The target was a virion structural protein.

Target sequence: MANVFKLATKANVGVTTVGIYTAPLATTTTIIGITLANISGSGINVAVGITRATADDVSILKNVPIPQGSSLEFMNGNKLVLEATDTLTATSDVSASLDVSVTLLEMT

Starting minibinder sequence: DSELIRYFRKHPKMPRAIAKLFRKDPEKGRRNFRKFLETVREQGVFAGLSDAEREKIIRDMQKIFEKLSPKQQKEVARILREVL

The predicted pose of the binder on its target:
């Protein structure tokens, strides 16, 4: 058994949805914090989701505005748990406009 | 056994959910299973396996999914051969 704290990041997220973090095989991952930083010169609308092999994809955030010069730290009071191969994703409506940082704990 | 087969045997909810999706929505079942295997491949799980080890994974996987129809068991094998 091992518990490892990690930081997963993705810079310059834009209009193409990207995977930020994928839970390894035989791993349960607790997401501790997600920071979404608007690095553009305008307001942006962002989305965060989870893709899964075993169930439908779900949105955690959809069309959420982040003003210029601002960031959003999203943890709606509850822990988010990813099972093996689950992928946390992000998208922005503006090219190269969003930096994503995710603090997590992997339990194997 | 390979890491994937050990995982499926220890965590039967995962293959059961995959099988359920194959039965309810075959096109989505095939797509999700392929994406699952591609994710596992990207994590290095299949690196360095011999042809014999790869064929054993296919046989073990067909046994794990034995409750799927014969057609769907063939689809499982086909997807595995394409990804592995």
């Amino acid at each position: 058994m091992a518990n490892v704290f990690k930081l997963a990041t993705k810079a310059n997220v834009g209009v193409t949805t990207v995977g930020i973090y994928t839970a390894p095989l035989a791993t349960t991952t607790t997401i501790i914090g997600i920071t979404l930083a608007n690095i553009s010169g305008s307001g942006i609308n962002v989305a965060v989701g989870i893709t899964r092999a075993t169930a439908d994809d779900v949105s955690i955030l959809k069309n959420v505005p982040i003003p210029q010069g601002s960031s959003l730290e999203f943890m709606n009071g509850n822990k988010l748990v990813l099972e093996a191969t689950d992928t946390l994703t992000a998208t922005s409506d503006v090219s190269a406009s969003l930096d994503v940082s995710v603090t997590l704990l992997e339990m194997t | 056994d390979s890491e994937l087969i050990r995982y499926f045997r220890k965590h039967p909810k995962m293959p059961r959910a995959i099988a359920k999706l194959f039965r309810k929505d075959p096109e989505k079942g095939r797509r999700n299973f392929r994406k699952f295997l591609e994710t596992v491949r990207e994590q290095g799980v299949f690196a360095g396996l011999s042809d014999a080890e790869r064929e054993k994974i296919i046989r073990d996987m067909q046994k794990i999914f034995e409750k799927l129809s014969p057609k769907q068991q063939k689809e499982v094998a086909r997807i595995l051969r394409e990804v592995l």

All structures and binding outcomes here were predicted by computer rather than measured.

## Mutant 1: K35->S

K35, on binder helix 3, only grazed target T51. For this binder, K35->S was predicted to hinder binding severely. No reliable bound arrangement emerged, a loss that the lysine's faint contact did not explain.

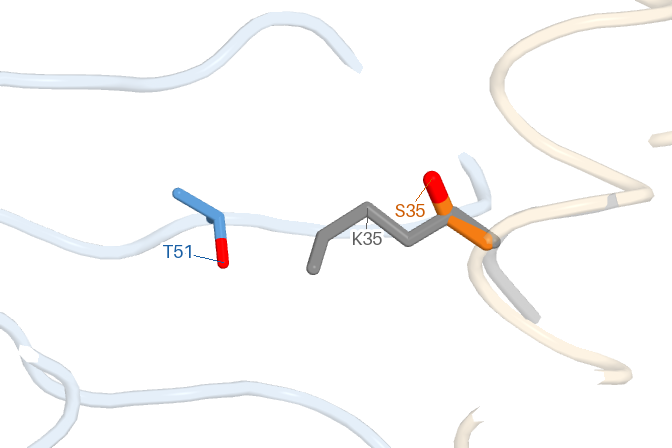
K35->S overlaid on the earlier pose near target T51, with the old side chain gray, the new one orange and target residues blue. These views use one predicted model apiece and draw its polar contacts as dashes; some don't hold up in repeat predictions, and the text doesn't count them.

## Mutant 2: T39->Y

Binder T39, also on helix 3, rested against the target's strand residue T85. The prediction placed T39->Y far below the working design. The complex could not be modelled with confidence, perhaps because tyrosine was too bulky to sit where helix met strand.

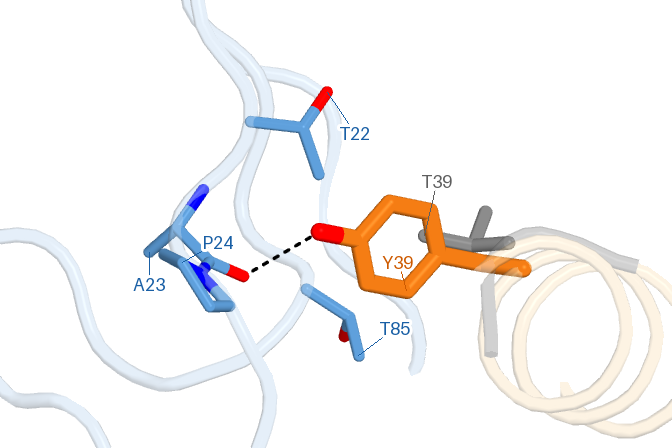
T39->Y beside target T22, A23, P24 and T85.

## Mutant 3: A17->S

A17, on binder helix 2, lay against T54 in a target loop. A17->S did essentially nothing to predicted binding and was not kept. Serine made the same contact, so its hydroxyl apparently added little.

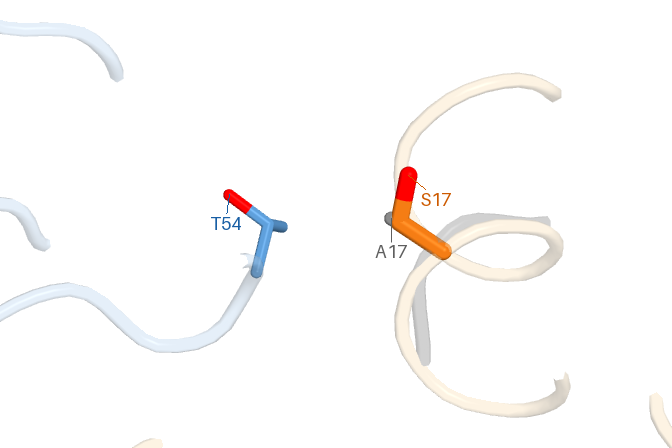
A17->S beside target T54.

## Mutant 4: N32->L/Q43->N

On binder helix 3, N32 hydrogen-bonded to the backbone of target A53, while Q43 bonded to the backbone of target A23 and L25 and touched P24. The N32->L/Q43->N mutant was expected to bind far less strongly. It had no dependable pose. Leucine's side chain cannot hydrogen-bond and asparagine is shorter than glutamine, so either edit could have broken a backbone attachment.

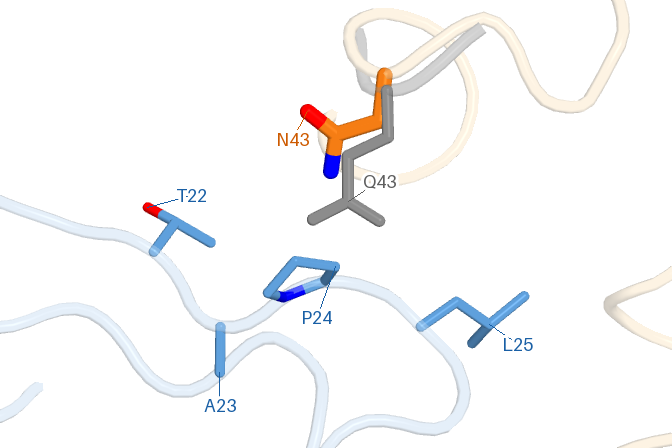
Q43->N overlaid on the earlier pose near target T22, A23, P24 and L25.

## Mutant 5: K28->H/F36->I

On binder helix 3, K28 formed a salt bridge with target D56, and F36 pressed against target A53 and T85. When evaluated, K28->H/F36->I badly hurt predicted binding. The binder's placement became uncertain. Histidine is short and mostly uncharged, and isoleucine lacks a broad ring; either difference might have mattered.

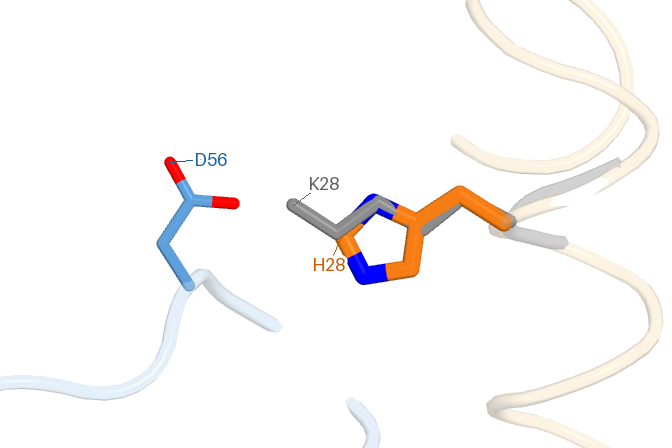
K28->H overlaid on the earlier pose near target D56.

## Mutant 6: K28->R/N32->F

Binder K28 and N32 held target D56 and the A53 backbone, respectively. For this binder, K28->R/N32->F greatly hindered modelled binding. No convincing complex formed. Because arginine retained the positive charge, the loss of a polar side chain at position 32 was a plausible cause, though the edits were not tested apart.

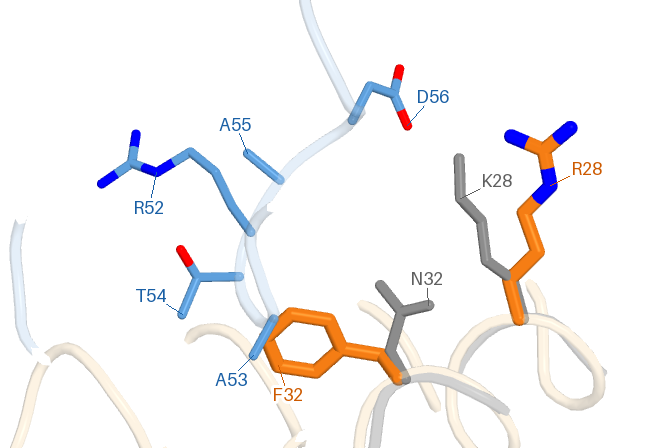
K28->R/N32->F overlaid on the earlier pose along target R52 to D56.

## Mutant 7: A17->Y/F36->Y

Binder A17 touched target T54, and binder F36 touched target A53 and T85. A17->Y/F36->Y ranked far below the working design in predicted binding. Its pose was unresolved. Extra bulk at position 17 or the added hydroxyl at position 36 could have disturbed the fit.

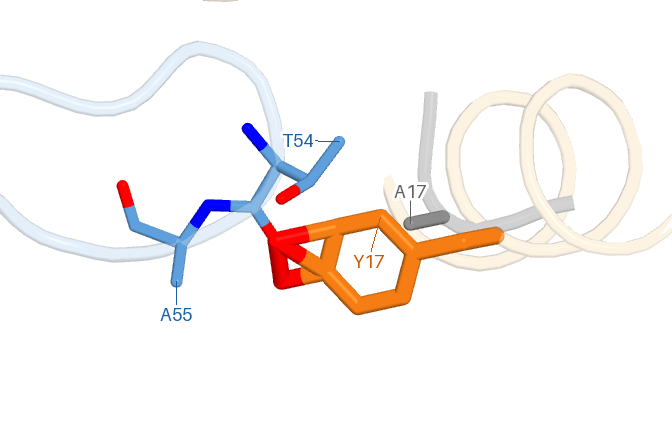
A17->Y beside target T54 and A55.

## Mutant 8: T39->V

T39->V exchanged a hydroxyl for a methyl group where the binder met target T85. Relative to the working design, it left computed binding about the same and was set aside. Valine preserved the contact, suggesting that a small branched shape mattered more than polarity.

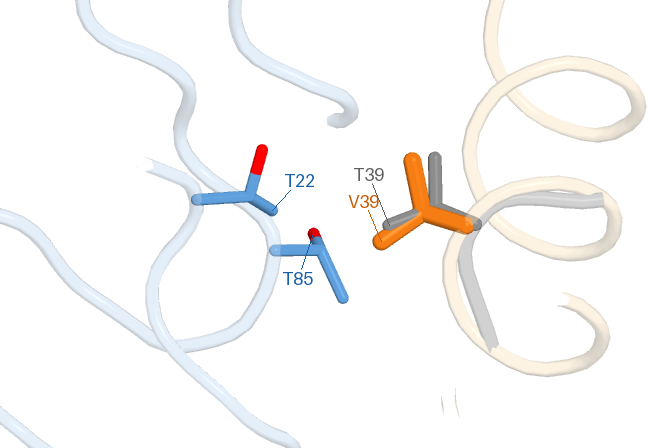
T39->V beside target T22 and T85.

## Mutant 9: K28->N

K28->N replaced the binder's salt-bridge partner for target D56 with a shorter, neutral amide. This mutant was predicted to bind much more weakly. It could not be placed reliably on the target. As a single edit, it showed that K28 mattered, probably through its charge and reach.

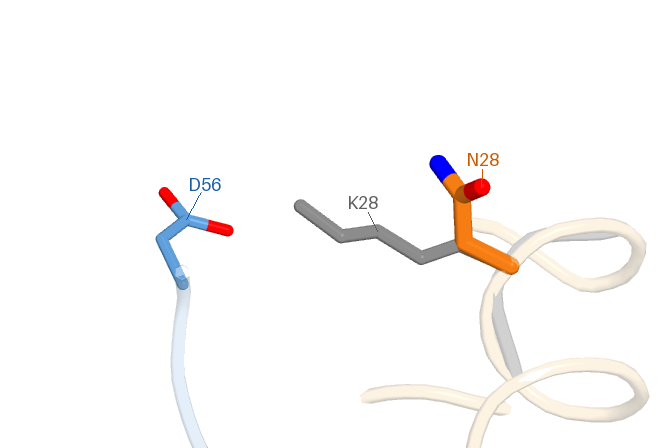
K28->N overlaid on the earlier pose near target D56.

## Mutant 10: I18->F

I18, on binder helix 2, had no consistent contact with the target. On evaluation, I18->F greatly helped predicted binding, and it entered the working design. F18 lay against target A53 and T54, while binder M14 lost its contact with T54. The larger ring probably spanned a gap that isoleucine had left open.

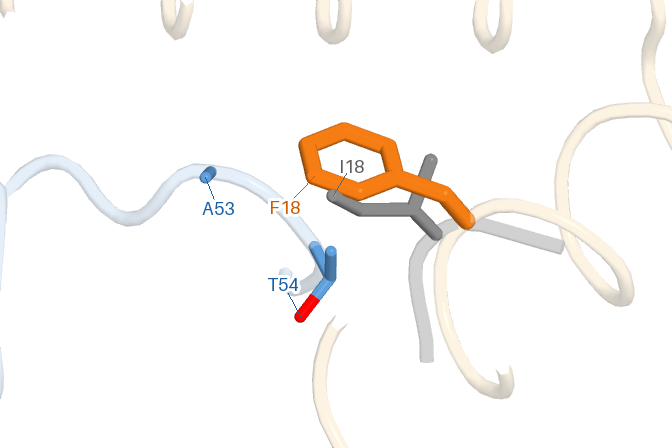
I18->F beside target A53 and T54.

## Mutant 11: E3->M/F18->R

E3, on binder helix 1, touched target L25, and binder F18 covered target A53 and T54. For this binder, E3->M/F18->R was computed to hinder binding sharply. No trustworthy pose remained. Putting a charge in place of the nonpolar ring was a likely cause, although E3->M may have contributed.

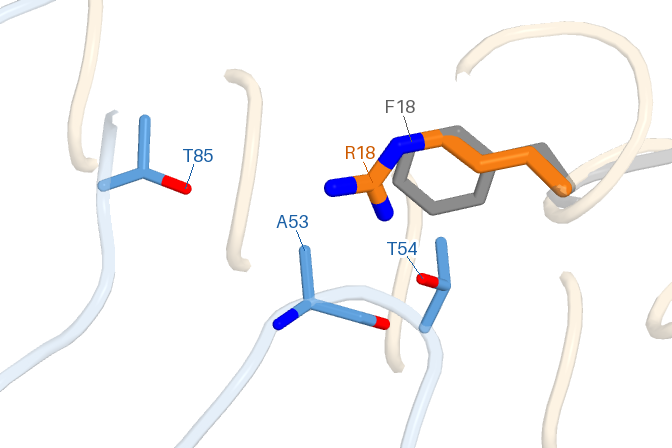
F18->R overlaid on the earlier pose near target A53, T54 and T85.

## Mutant 12: N32->K/K56->A

Binder N32 bonded to the target A53 backbone, whereas binder K56, on helix 4, made no lasting target contact. The prediction put N32->K/K56->A above the working design, and both edits were carried forward.

K32 hydrogen-bonded to the backbone of target R52 and A55 and formed a salt bridge with D57. Binder L21 gained contact with target T54, and binder F36 traded target A53 for L25. Lysine's length and charge seemed well suited to this acidic loop, but its effect was not separated from that of K56->A.

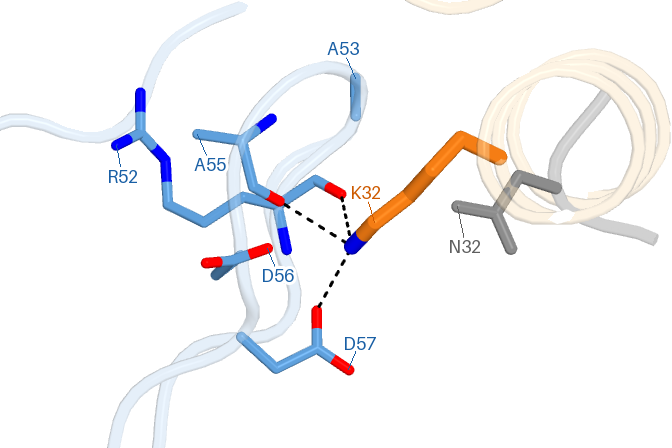
N32->K beside target R52, A53, A55, D56 and D57.

## Mutant 13: F18->I/K32->V

Binder F18 and K32 both engaged the target loop from R52 to D57, one by packing and the other by polar bonds. The effect of F18->I/K32->V was a large reduction in predicted binding. I18 merely brushed target T54, and V32 touched target A53 without any of lysine's bonds. Both losses probably loosened the hold on the loop.

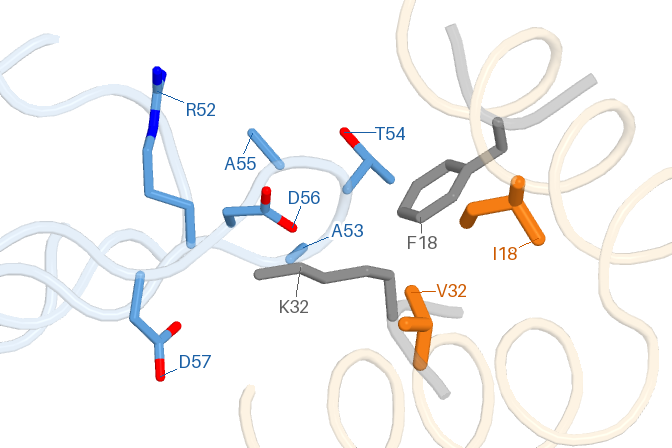
F18->I/K32->V along target R52 to D57.

## Mutant 14: E3->Q/L21->F

Binder E3 contacted target L25, and L21, on binder helix 2, contacted target T54. E3->Q/L21->F was expected to bind about as strongly as the working design and was not adopted. Q3 still touched target L25, F21 reached target T54 and A55, and binder M14 regained T54. The charge at position 3 seemed dispensable, and the extra contacts brought no net benefit.

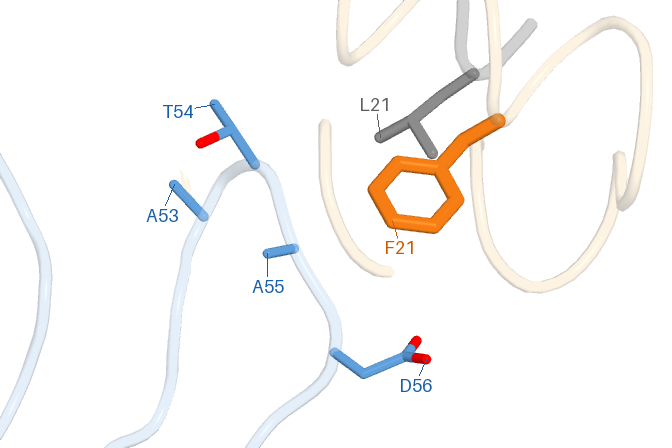
L21->F beside target A53 to D56.

## Mutant 15: K32->F/I58->L

Binder K32 bonded to target R52, A55 and D57, while I58, on binder helix 4, had no regular target partner. Evaluation indicated that K32->F/I58->L hurt predicted binding. F32 leaned on target T54 and A55, L58 stayed out of the interface, and binder F36 lost target L25. Ring packing apparently did not make up for lysine's polar bonds, though an indirect effect of L58 remained possible.

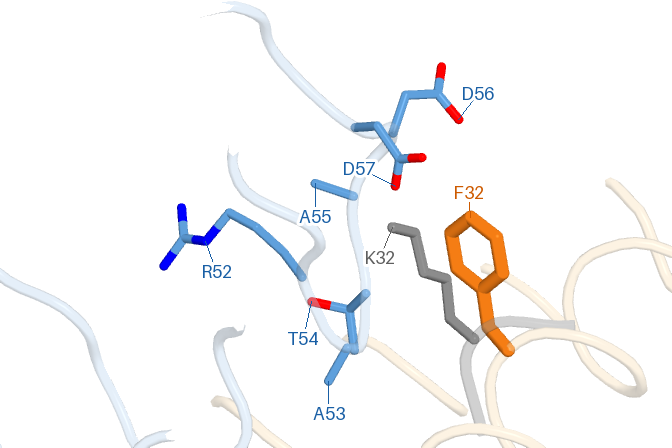
K32->F along target R52 to D57.

## Mutant 16: K35->R/T39->V

In the working design, K35 made no persistent target contact and T39 rested on target T85. For this binder, K35->R/T39->V was predicted to help binding, and both edits were kept.

R35 lay along target T51 and hydrogen-bonded to T87 and the T85 backbone, while V39 maintained the contact with T85. Since T39->V alone had been neutral in an earlier background, arginine probably supplied the gain, its long side chain presenting several hydrogen-bond donors to the threonine-rich strands.

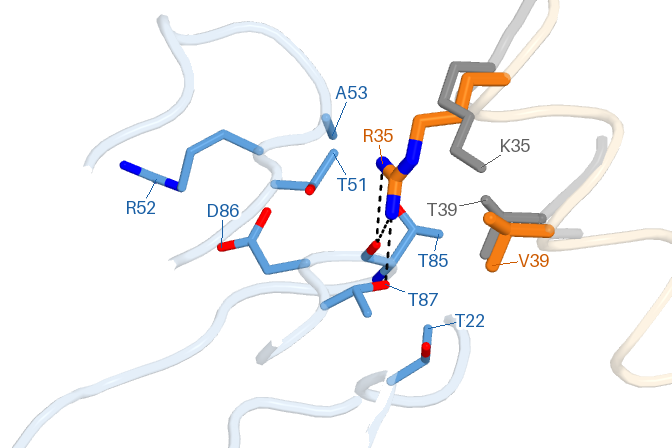
K35->R/T39->V with nearby target residues, including T22, T51, T85 and T87.

## Mutant 17: K32->F/Q43->N

Binder K32 gripped the target's acidic loop, and binder Q43 bonded to the backbone of target A23 and L25. The computed ranking placed K32->F/Q43->N far below the working design. No clear pose emerged. Mutant 15 had retained one with F32, which hinted that shortening Q43 added damage, although the backgrounds differed.

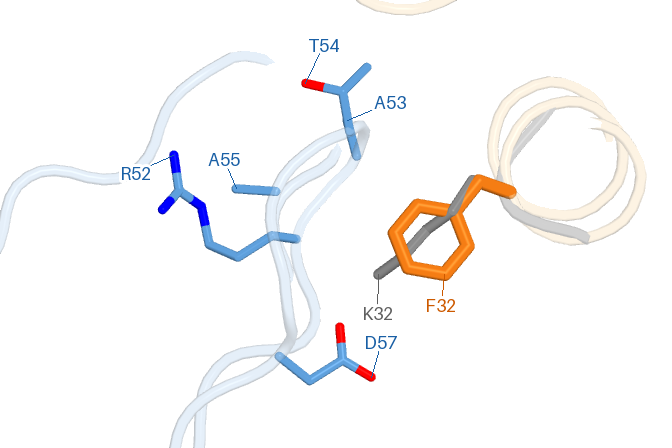
K32->F overlaid on the earlier pose near target R52, A53, T54, A55 and D57.

## Mutant 18: A17->L/F36->Y

Binder A17 met target T54, and binder F36 sat against target L25 and T85. Relative to the working design, A17->L/F36->Y greatly reduced modelled binding. L17 still touched target T54, but Y36 contacted target A53 and T85. Binder Y7, M14 and L21 lost target A84, A53 and T54, respectively, suggesting that one or both larger side chains had shifted the interface.

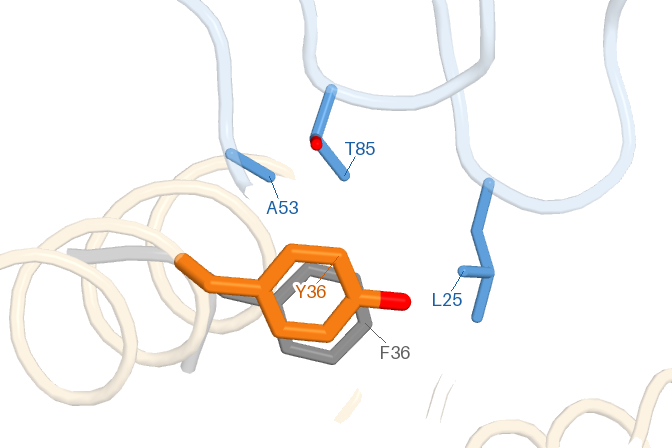
F36->Y beside target L25, A53 and T85.

## Mutant 19: V39->Y

Binder V39 lay against target T85. The V39->Y mutant was predicted to bind far less strongly. Yet Y39 touched target T22, T85 and T87 and hydrogen-bonded to T51. Binder K32 also gained contact with target T54, and binder R35 a salt bridge with target D57. These contacts did not explain the decline, but together with mutant 2 it suggested that tyrosine was too large for this position.

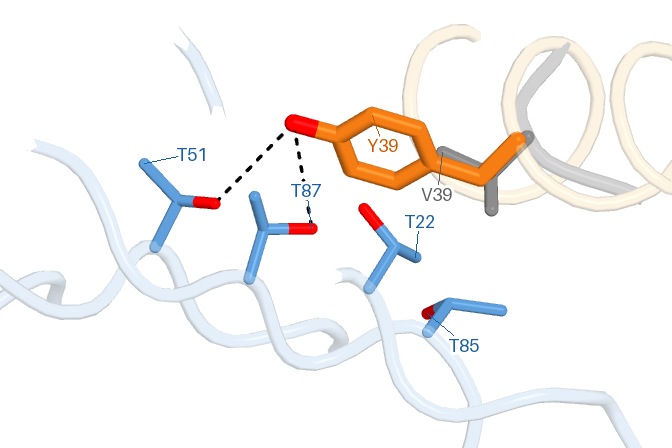
V39->Y beside target T22, T51, T85 and T87.

## The final design

Mutant 16 was the best overall, with predicted binding far better than that of the start. It carried I18->F/N32->K/K35->R/T39->V/K56->A.

Final sequence: DSELIRYFRKHPKMPRAFAKLFRKDPEKGRRKFRRFLEVVREQGVFAGLSDAEREAIIRDMQKIFEKLSPKQQKEVARILREVL

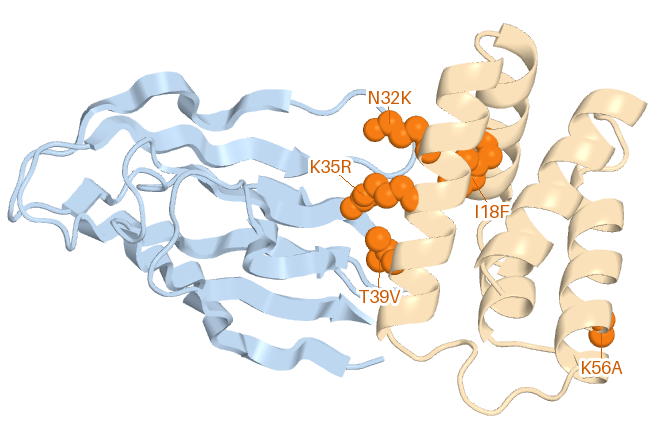
The final complex, with the target pale blue, the binder pale orange and side chains that differ from the start as orange spheres.

At the target loop from R52 to D57, the predictions favored long, positive side chains backed by nonpolar packing. Binder K28 paired with target D56, and binder K32 with target D57 and the loop backbone. An aromatic ring at binder position 18 covered target T54, flanked by binder A17 and L21.

On the target's strands, they favored arginine at binder position 35 to reach target T51, T85 and T87, and a small branched residue, valine or threonine, at position 39. Around target L25, the favored design retained binder L4, Y7, F36 and V40 for packing and Q43 for backbone hydrogen bonds. Support for F36 and Q43 came only from paired edits, and L4, Y7 and V40 were never varied.

The predictions most clearly disfavored asparagine at binder position 28, serine at 35, tyrosine at 39 and isoleucine at 18. Paired edits also argued against nonpolar residues at 32, arginine at 18, a shorter amide at 43, and isoleucine or tyrosine at 36. Added contacts alone did not ensure better predicted binding; size, reach and charge had to suit each site.